# Minibinder design against a Prevotellaceae acyl-CoA thioester hydrolase

The target was a YbgC/YbaW family acyl-CoA thioester hydrolase from Prevotellaceae.

Target sequence: MQPIFPLPMVVRDYECDIQGIVNNAVYQNYNEHCRSSFISSLGIEFAELHDRGMDVVVAQLNMRFKVPLRPGDKFEVRLALEKQGLRYVFHQDIVRLVDEKRAEKDPSYQKEVLSLRAQTDIVAIINGRLSDCPELNEKFGL

Starting binder sequence: SRRERLEREERRAREESLRRYREYRRAARAASDGGDPEAEKRAQKAYQKAWERYSKAARELFDEKLQ

Backbone model:
């Protein structure tokens, strides 16, 4: 699926464990930050939706770990979005970017490398009930 | 300034990418309903180019902020 939103980031030292790789839970933080950035870029404020009786919640999360990220790696979170019934399905890949300086010592940096593939299913709850939301559908272009 | 130029390009590319995405989604729906499949193909290509421009602009701005 073709992505619709890129978020470049860099691994920080404190995100890594003693083995020198990014802790598994941190990848979810990268993905959540990307979703929040995308949603914000569309002018959507969930606090306002909550005040009007709508909650947006995660119904399911799946992550497949491929190649670990390491301190100082530059990466990009890529987001695609589709609708499956009442679910807003976020497809996110985390891709380690080409790094010409690091490639001088480690040739694997000559190409982009898939680090993680994830799917996050989000639903709208209106007045305690799982509901379709035409406003969100229009803003997401669905 | 260089940062201000990169910020303007990132915003323009982002807005164009979202516009082309919506056009592509509409064209795909129309083709499914008996519309022109070549119009969908053209819209898909236009969206792919807009997304690539946006991805590049996002990286360039990010690199500038790291300096």
């Amino acid at each position: 699926m073709q992505p619709i939103f890129p978020l470049p980031m860099v691994v920080r030292d404190y995100e890594c464990d003693i083995q020198g790789i990014v802790n598994n839970a941190v990848y979810q933080n990268y993905n959540e930050h990307c979703r929040s950035s995308f949603i914000s870029s569309l002018g959507i404020e969930f606090a306002e939706l909550h005040d009007r009786g709508m909650d947006v919640v995660v119904a399911q999360l799946n992550m497949r770990f491929k190649v670990p990220l390491r301190p100082g790696d530059k990466f990009e979170v890529r987001l695609a979005l589709e609708k499956q019934g009442l679910r807003y399905v976020f497809h996110q890949d985390i891709v380690r970017l080409v790094d010409e300086k690091r490639a001088e010592k480690d040739p694997s940096y000559q190409k982009e490398v898939l680090s993680l593939r994830a799917q996050t299913d989000i639903v709208a709850i209106i007045n305690g009930r799982l509901s379709d939301c035409p406003e969100l559908n229009e803003k997401f272009g669905l | 300034s260089r940062r201000e130029r990169l910020e303007r390009e990132e915003r323009r590319a982002r807005e164009e990418s979202l516009r082309r995405y919506r056009e592509y989604r509409r064209a795909a729906r129309a083709a499914s309903d008996g519309g022109d499949p070549e119009a969908e193909k053209r819209a898909q290509k236009a969206y792919q180019k807009a997304w690539e421009r946006y991805s590049k602009a996002a990286r360039e701005l990010f690199d500038e902020k790291l300096q």

All structures and binding effects described here were computed, and none was tested experimentally.

1. A58G made a poorer predicted binder than the starting design. A58, in the binder's second helix, had rested against target P8, which glycine only grazed. Binder Y54 also lost its contact with target F5, and binder R59 its salt bridge to target E112. The alanine methyl probably both filled a small space and steadied the helix. The starting sequence remained the working design.

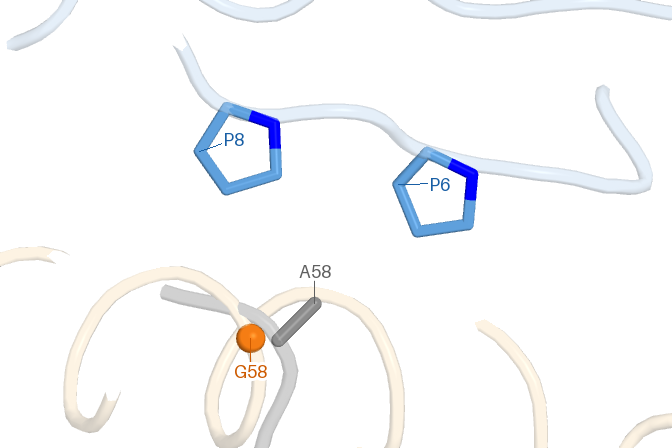
A58G near target P6 and P8, with the old side chain in gray, the new one in orange and target residues in blue. Throughout, dashed lines are the polar contacts of just the one model drawn; some don't hold up in repeat predictions, and the text doesn't count them.

2. W51Y improved predicted binding. In the second helix, the tryptophan had lain against target P3, I4 and R78 and formed a hydrogen bond to the P3 backbone. Tyrosine gave up that bond and the R78 contact but extended along P3, I4, F5 and P6. The smaller ring may have fitted this nonpolar stretch of strand more closely. This variant became the working design.

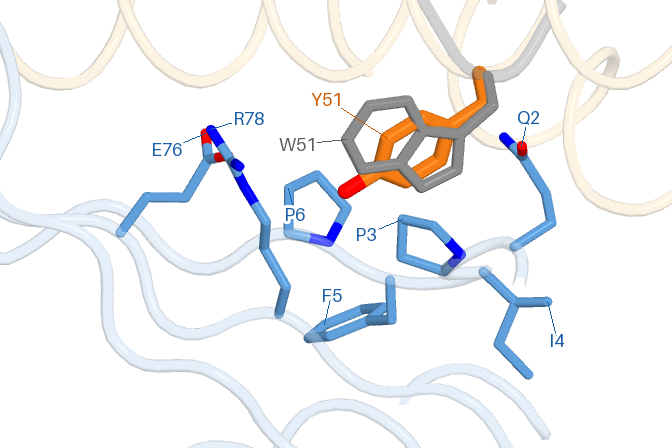
W51Y with target Q2 through P6, E76 and R78.

3. E60A left predicted binding essentially unchanged. Although position 60 lay in the same helix as many contacting residues, neither glutamate nor alanine made a lasting contact with the target. The negative charge therefore appeared to matter little to the interface. The working design kept E60.

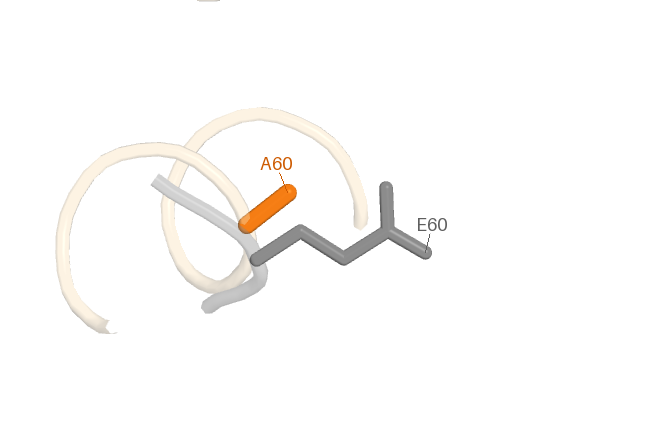
E60A, with no target residue close enough to be drawn.

4. With A58E, predicted affinity fell sharply. Alanine had sat against target P8, whereas the glutamate variant could not be placed reliably on the target, so its contacts were unknown. A longer, charged side chain probably could not be accommodated beside the proline ring. Together with the glycine result, this suggested a site suited to a small nonpolar group, and A58 was retained.

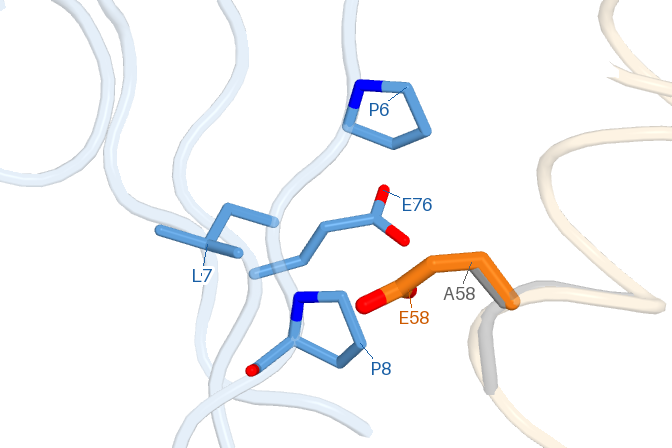
A58E laid onto the earlier design's pose, with target P6, L7, P8 and E76.

5. The F62N variant ranked lower than the working design. Near the end of the second helix, F62 had covered target P8, M9 and V10, but asparagine reached only P8. Binder L66 gained a contact with V10, which evidently did not make up the difference. A short polar amide was probably a weak substitute for a broad ring on this hydrophobic surface. F62 stayed.

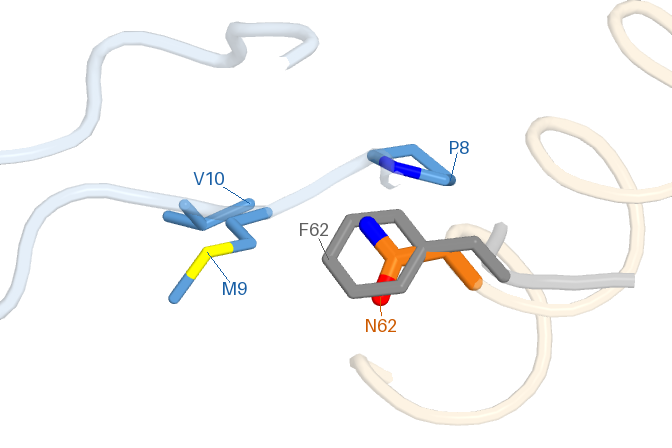
F62N with target P8, M9 and V10.

6. Y51F reduced predicted binding. Phenylalanine touched the same target residues as tyrosine, P3 through P6, so the contacts did not explain the loss. The replacement removed only the hydroxyl, for which no hydrogen bond to the target had been seen. That group may have helped through fit or by making the ring's edge more compatible with water. The working design kept Y51.

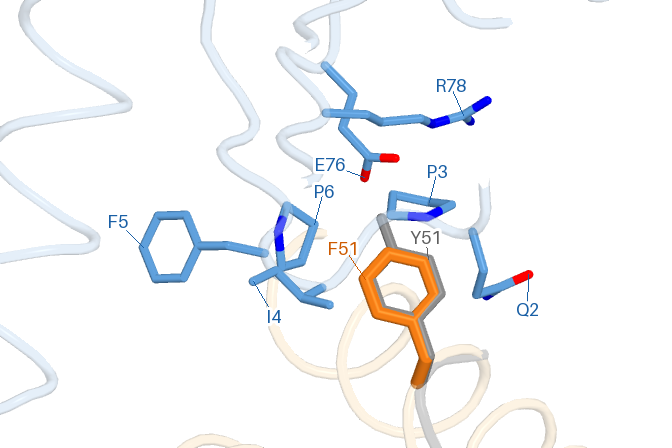
Y51F with target Q2 through P6, E76 and R78.

7. F62I gave a much poorer predicted binder. Like asparagine, isoleucine kept the contact with target P8 and lost those with M9 and V10. Hydrophobicity alone was thus insufficient, and the site seemed to need the reach and flat face of phenylalanine. The contacts did not show why isoleucine cost more than asparagine. The replacement was dropped.

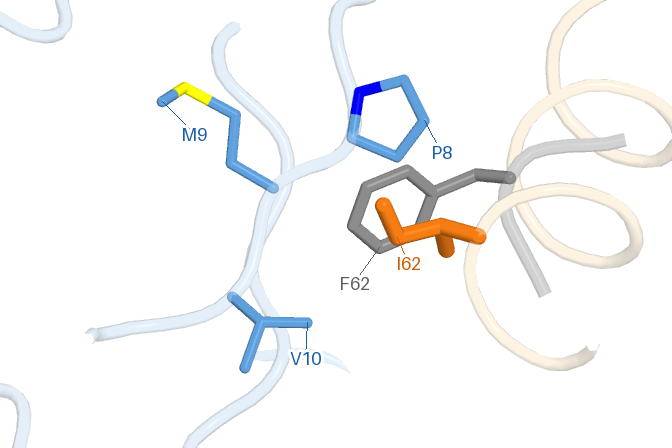
F62I with target P8, M9 and V10.

8. Predicted binding was greatly reduced by R59I. From the second helix, R59 had formed salt bridges with target E76 and E112 and lain against L97, despite the like charge of target R78 nearby. Isoleucine held no consistent contact with the target. A short, uncharged side chain could not pair with the glutamates, and losing that pairing probably removed an anchor. R59 was retained.

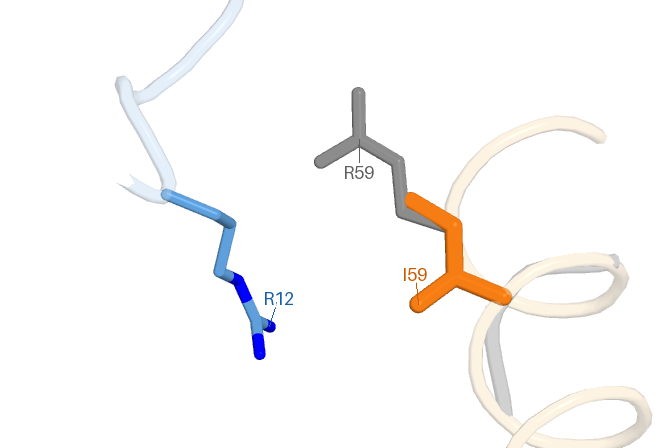
R59I with target R12, shown with the previous binder laid onto the variant's pose.

9. R25Y lowered predicted affinity. R25, in the binder's first helix, had only brushed G141 and L142 at the C-terminal end of the target chain. Tyrosine made fuller contact with both, so the added contact did not translate into a better design. The lost positive charge may have mattered, although no salt bridge to the target had been seen. The working design was left as it was.

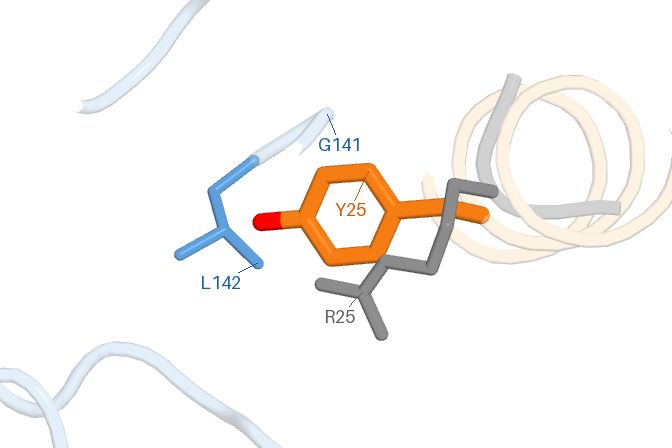
R25Y with target G141 and L142.

10. The R59N variant ranked far below the working design. It yielded no dependable model of the complex, whereas arginine had engaged target E76, E112 and L97. Asparagine is polar, but like isoleucine it is short and neutral. The two results suggested that this position needed length and positive charge, without separating those properties. R59 again stayed.

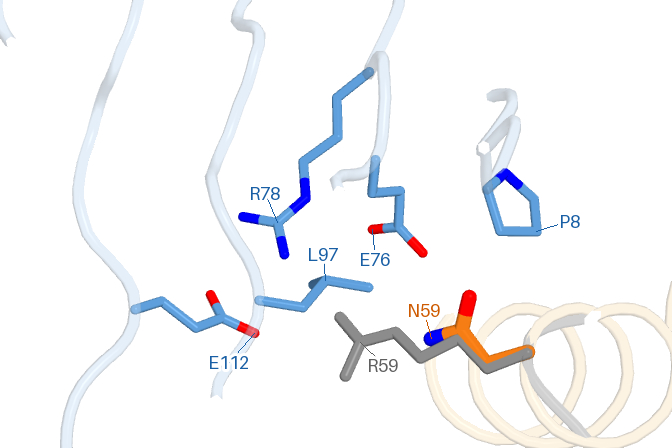
R59N laid onto the earlier design's pose, with target P8, E76, R78, L97 and E112.

11. R25E produced a poorer predicted binder. Glutamate, like arginine, only skimmed target G141 and L142, so the direct contacts offered no explanation. Both replacements at this position had removed a positive charge, which was consistent with a longer-range electrostatic benefit from arginine but did not establish one. The working design kept R25.

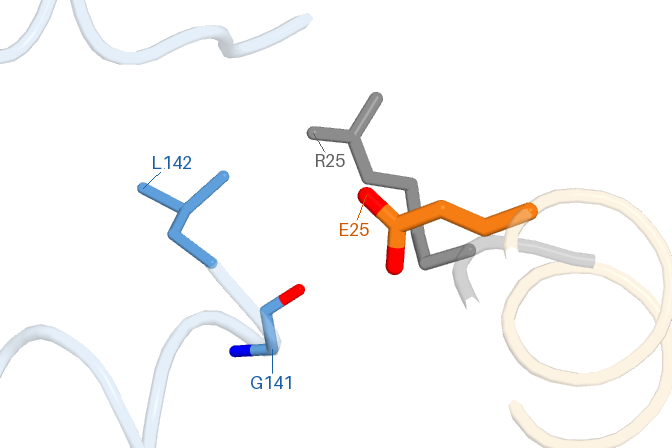
R25E with target G141 and L142.

12. Predicted affinity rose with L18F. Leucine in the first helix had met L42 on a target helix, and phenylalanine kept the same partner. No new contact accounted for the gain in this comparison, but the larger ring may have buried more of the hydrophobic surface around L42. The variant became the working design, now carrying W51Y and L18F.

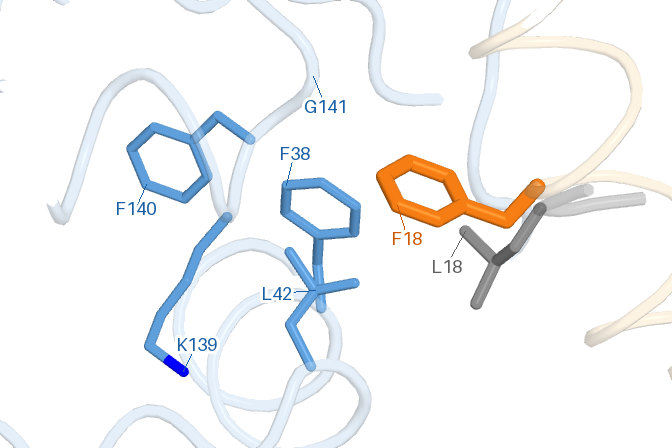
L18F with target F38, L42, K139, F140 and G141.

13. Y21F made no appreciable difference to predicted binding. Both rings, projecting from the first helix, rested against target I4. The hydrogen bond from Y21 to the target L81 backbone, present in the starting model, was already absent from the working design, so the hydroxyl apparently had little to contribute. The replacement was not carried forward.

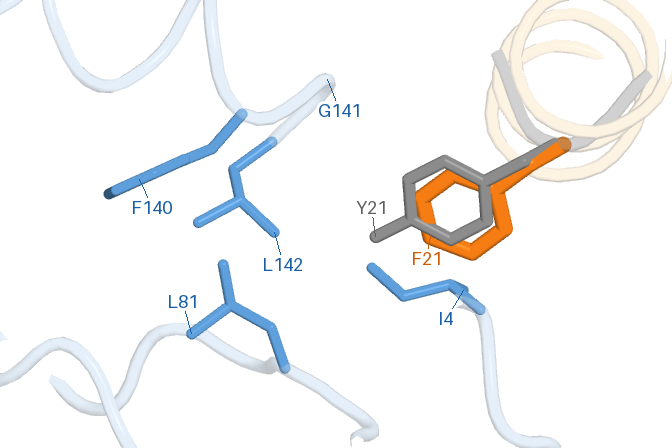
Y21F with target I4, L81, F140, G141 and L142.

14. The Y21V variant ranked about level with the working design. Valine preserved the contact with target I4 despite its smaller size. Meanwhile, binder R22 came against target G141, and binder R25 formed hydrogen bonds to the backbone of target L81 and F140. These gains may have offset the loss of the ring, or a modest nonpolar contact with I4 may have been enough. Y21 was kept.

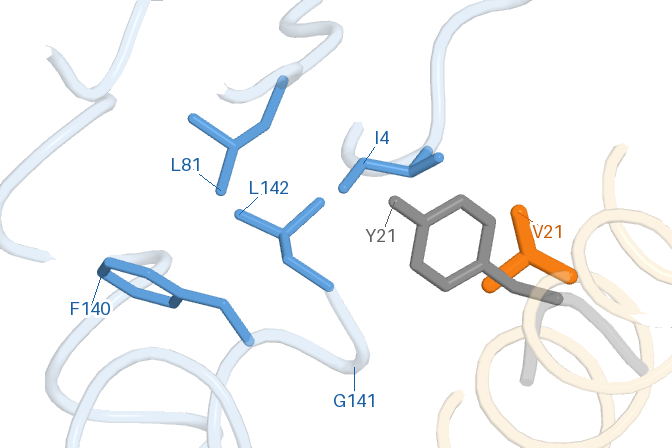
Y21V with target I4, L81, F140, G141 and L142.

15. F18V caused a large fall in predicted affinity. Valine still touched target L42, so the identity of the partner did not explain the change. The preference at this position followed side-chain size, from valine through leucine to phenylalanine, suggesting that the extent of hydrophobic coverage mattered. Valine's lower tendency to form helices may have added to the cost. F18 remained.

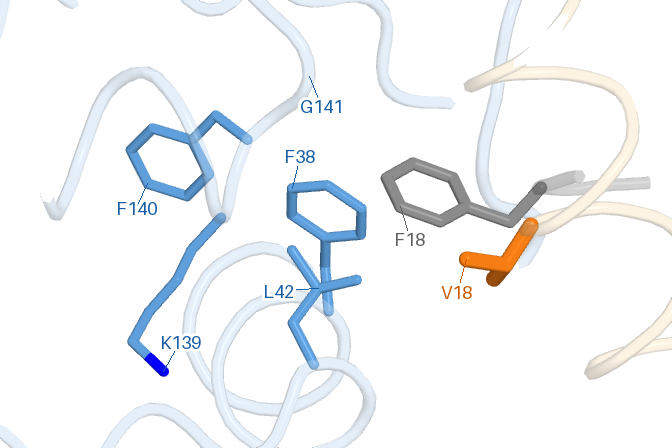
F18V with target F38, L42, K139, F140 and G141.

16. Y47H gave a better predicted binder. In the second helix, Y47 had contacted target Q2 and I4 and formed a hydrogen bond to the P3 backbone. Histidine kept only the Q2 contact, so the gain came with a smaller footprint and had no evident source in the contacts. A compact polar ring may have suited the target's N-terminal end better. Y47H joined W51Y and L18F in the working design.

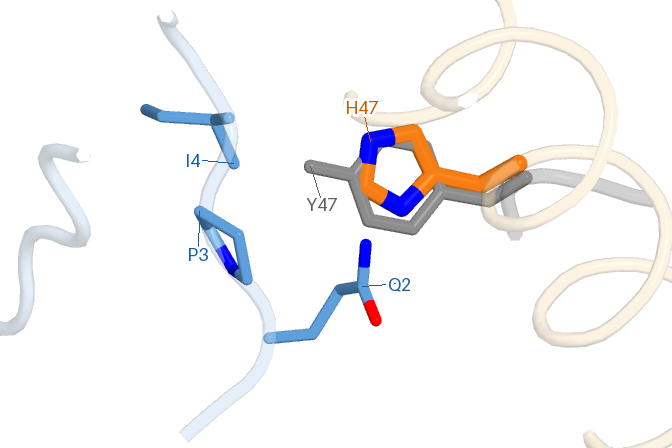
Y47H with target Q2, P3 and I4.

17. With Y24W, predicted binding was effectively unchanged. Y24, in the first helix, had made no persistent target contact, and tryptophan just reached target Q2 and I4. Elsewhere, binder Y21 gained a hydrogen bond to the target F140 backbone, binder R25 settled against target G141, and the backbone of binder Q44 formed a hydrogen bond to target Q2. These peripheral additions brought no clear benefit, and Y24 was retained.

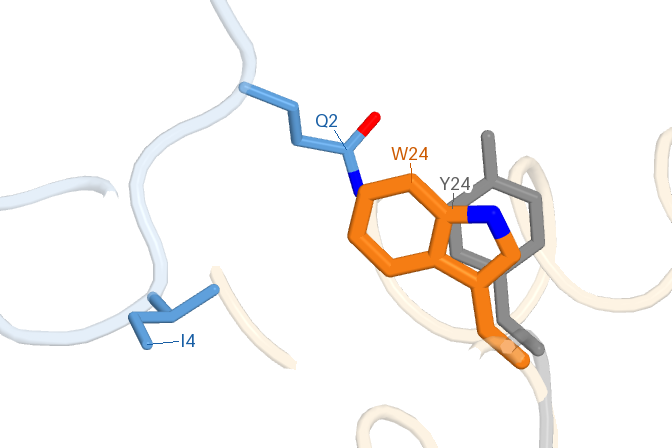
Y24W with target Q2 and I4.

18. Y51N sharply reduced predicted binding. Tyrosine had spanned target P3 through P6, whereas asparagine lay against I4 alone and formed a hydrogen bond to the P3 backbone. Binder Y24 gained contact with target Q2, and binder Q44 gained hydrogen bonds to it, without rescuing the variant. Every aromatic residue tried here fared better, suggesting that ring coverage of the strand mattered more than bonding to P3. Y51 stayed.

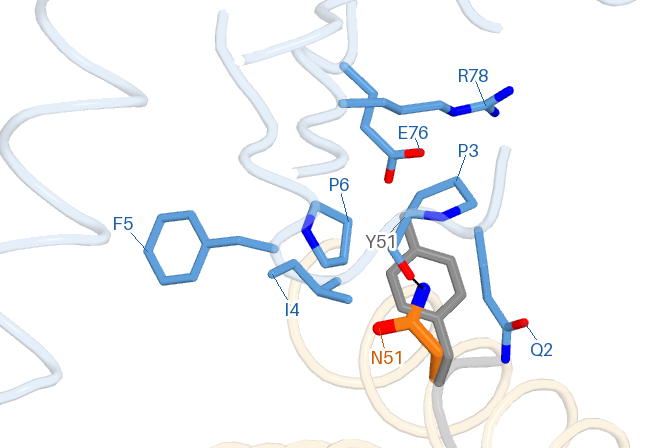
Y51N with target Q2 through P6, E76 and R78.

The best design overall combined L18F, Y47H and W51Y. It ranked far higher than the starting design, and its interface was predicted with confidence.

Final binder sequence: SRRERLEREERRAREESFRRYREYRRAARAASDGGDPEAEKRAQKAHQKAYERYSKAARELFDEKLQ

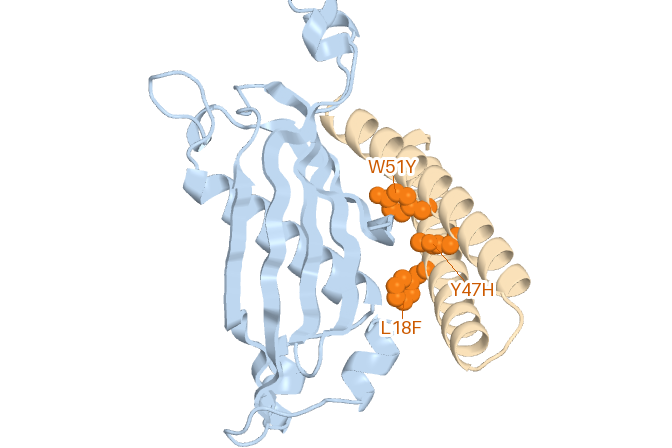
The final complex, with the target in pale blue, the binder in pale orange and the side chains that differ from the start as orange spheres.

The predictions favored a binder whose second helix covered the target's strand residues from Q2 to V10 with side chains of well-matched size. Binder position 51 did best with tyrosine across target P3 through P6, position 58 with alanine against P8, and position 62 with phenylalanine over P8, M9 and V10. Histidine was preferred to tyrosine at position 47, beside target Q2. Next to this largely nonpolar strip, the models favored arginine at position 59, paired with target E76 and E112.

On the first helix, the predictions favored a large hydrophobic residue at position 18, where phenylalanine contacted both target F38 and L42 in the final model. Arginine was preferred at position 25 for unclear reasons, while positions 21 and 24, and position 60 on the second helix, tolerated the replacements tried.

Other binder residues contributed contacts but were never varied. Y54 lay against target F5 and P6, S55 touched P6 and formed a hydrogen bond to E76, D63 paired with K74, and R22 formed hydrogen bonds to the backbone of E138 and K139.

The predictions argued against small side chains at binder positions 18, 51 and 62, glycine or glutamate at 58, and short neutral residues at 59. Extra contacts with the ends of the target chain did not in themselves improve predicted binding.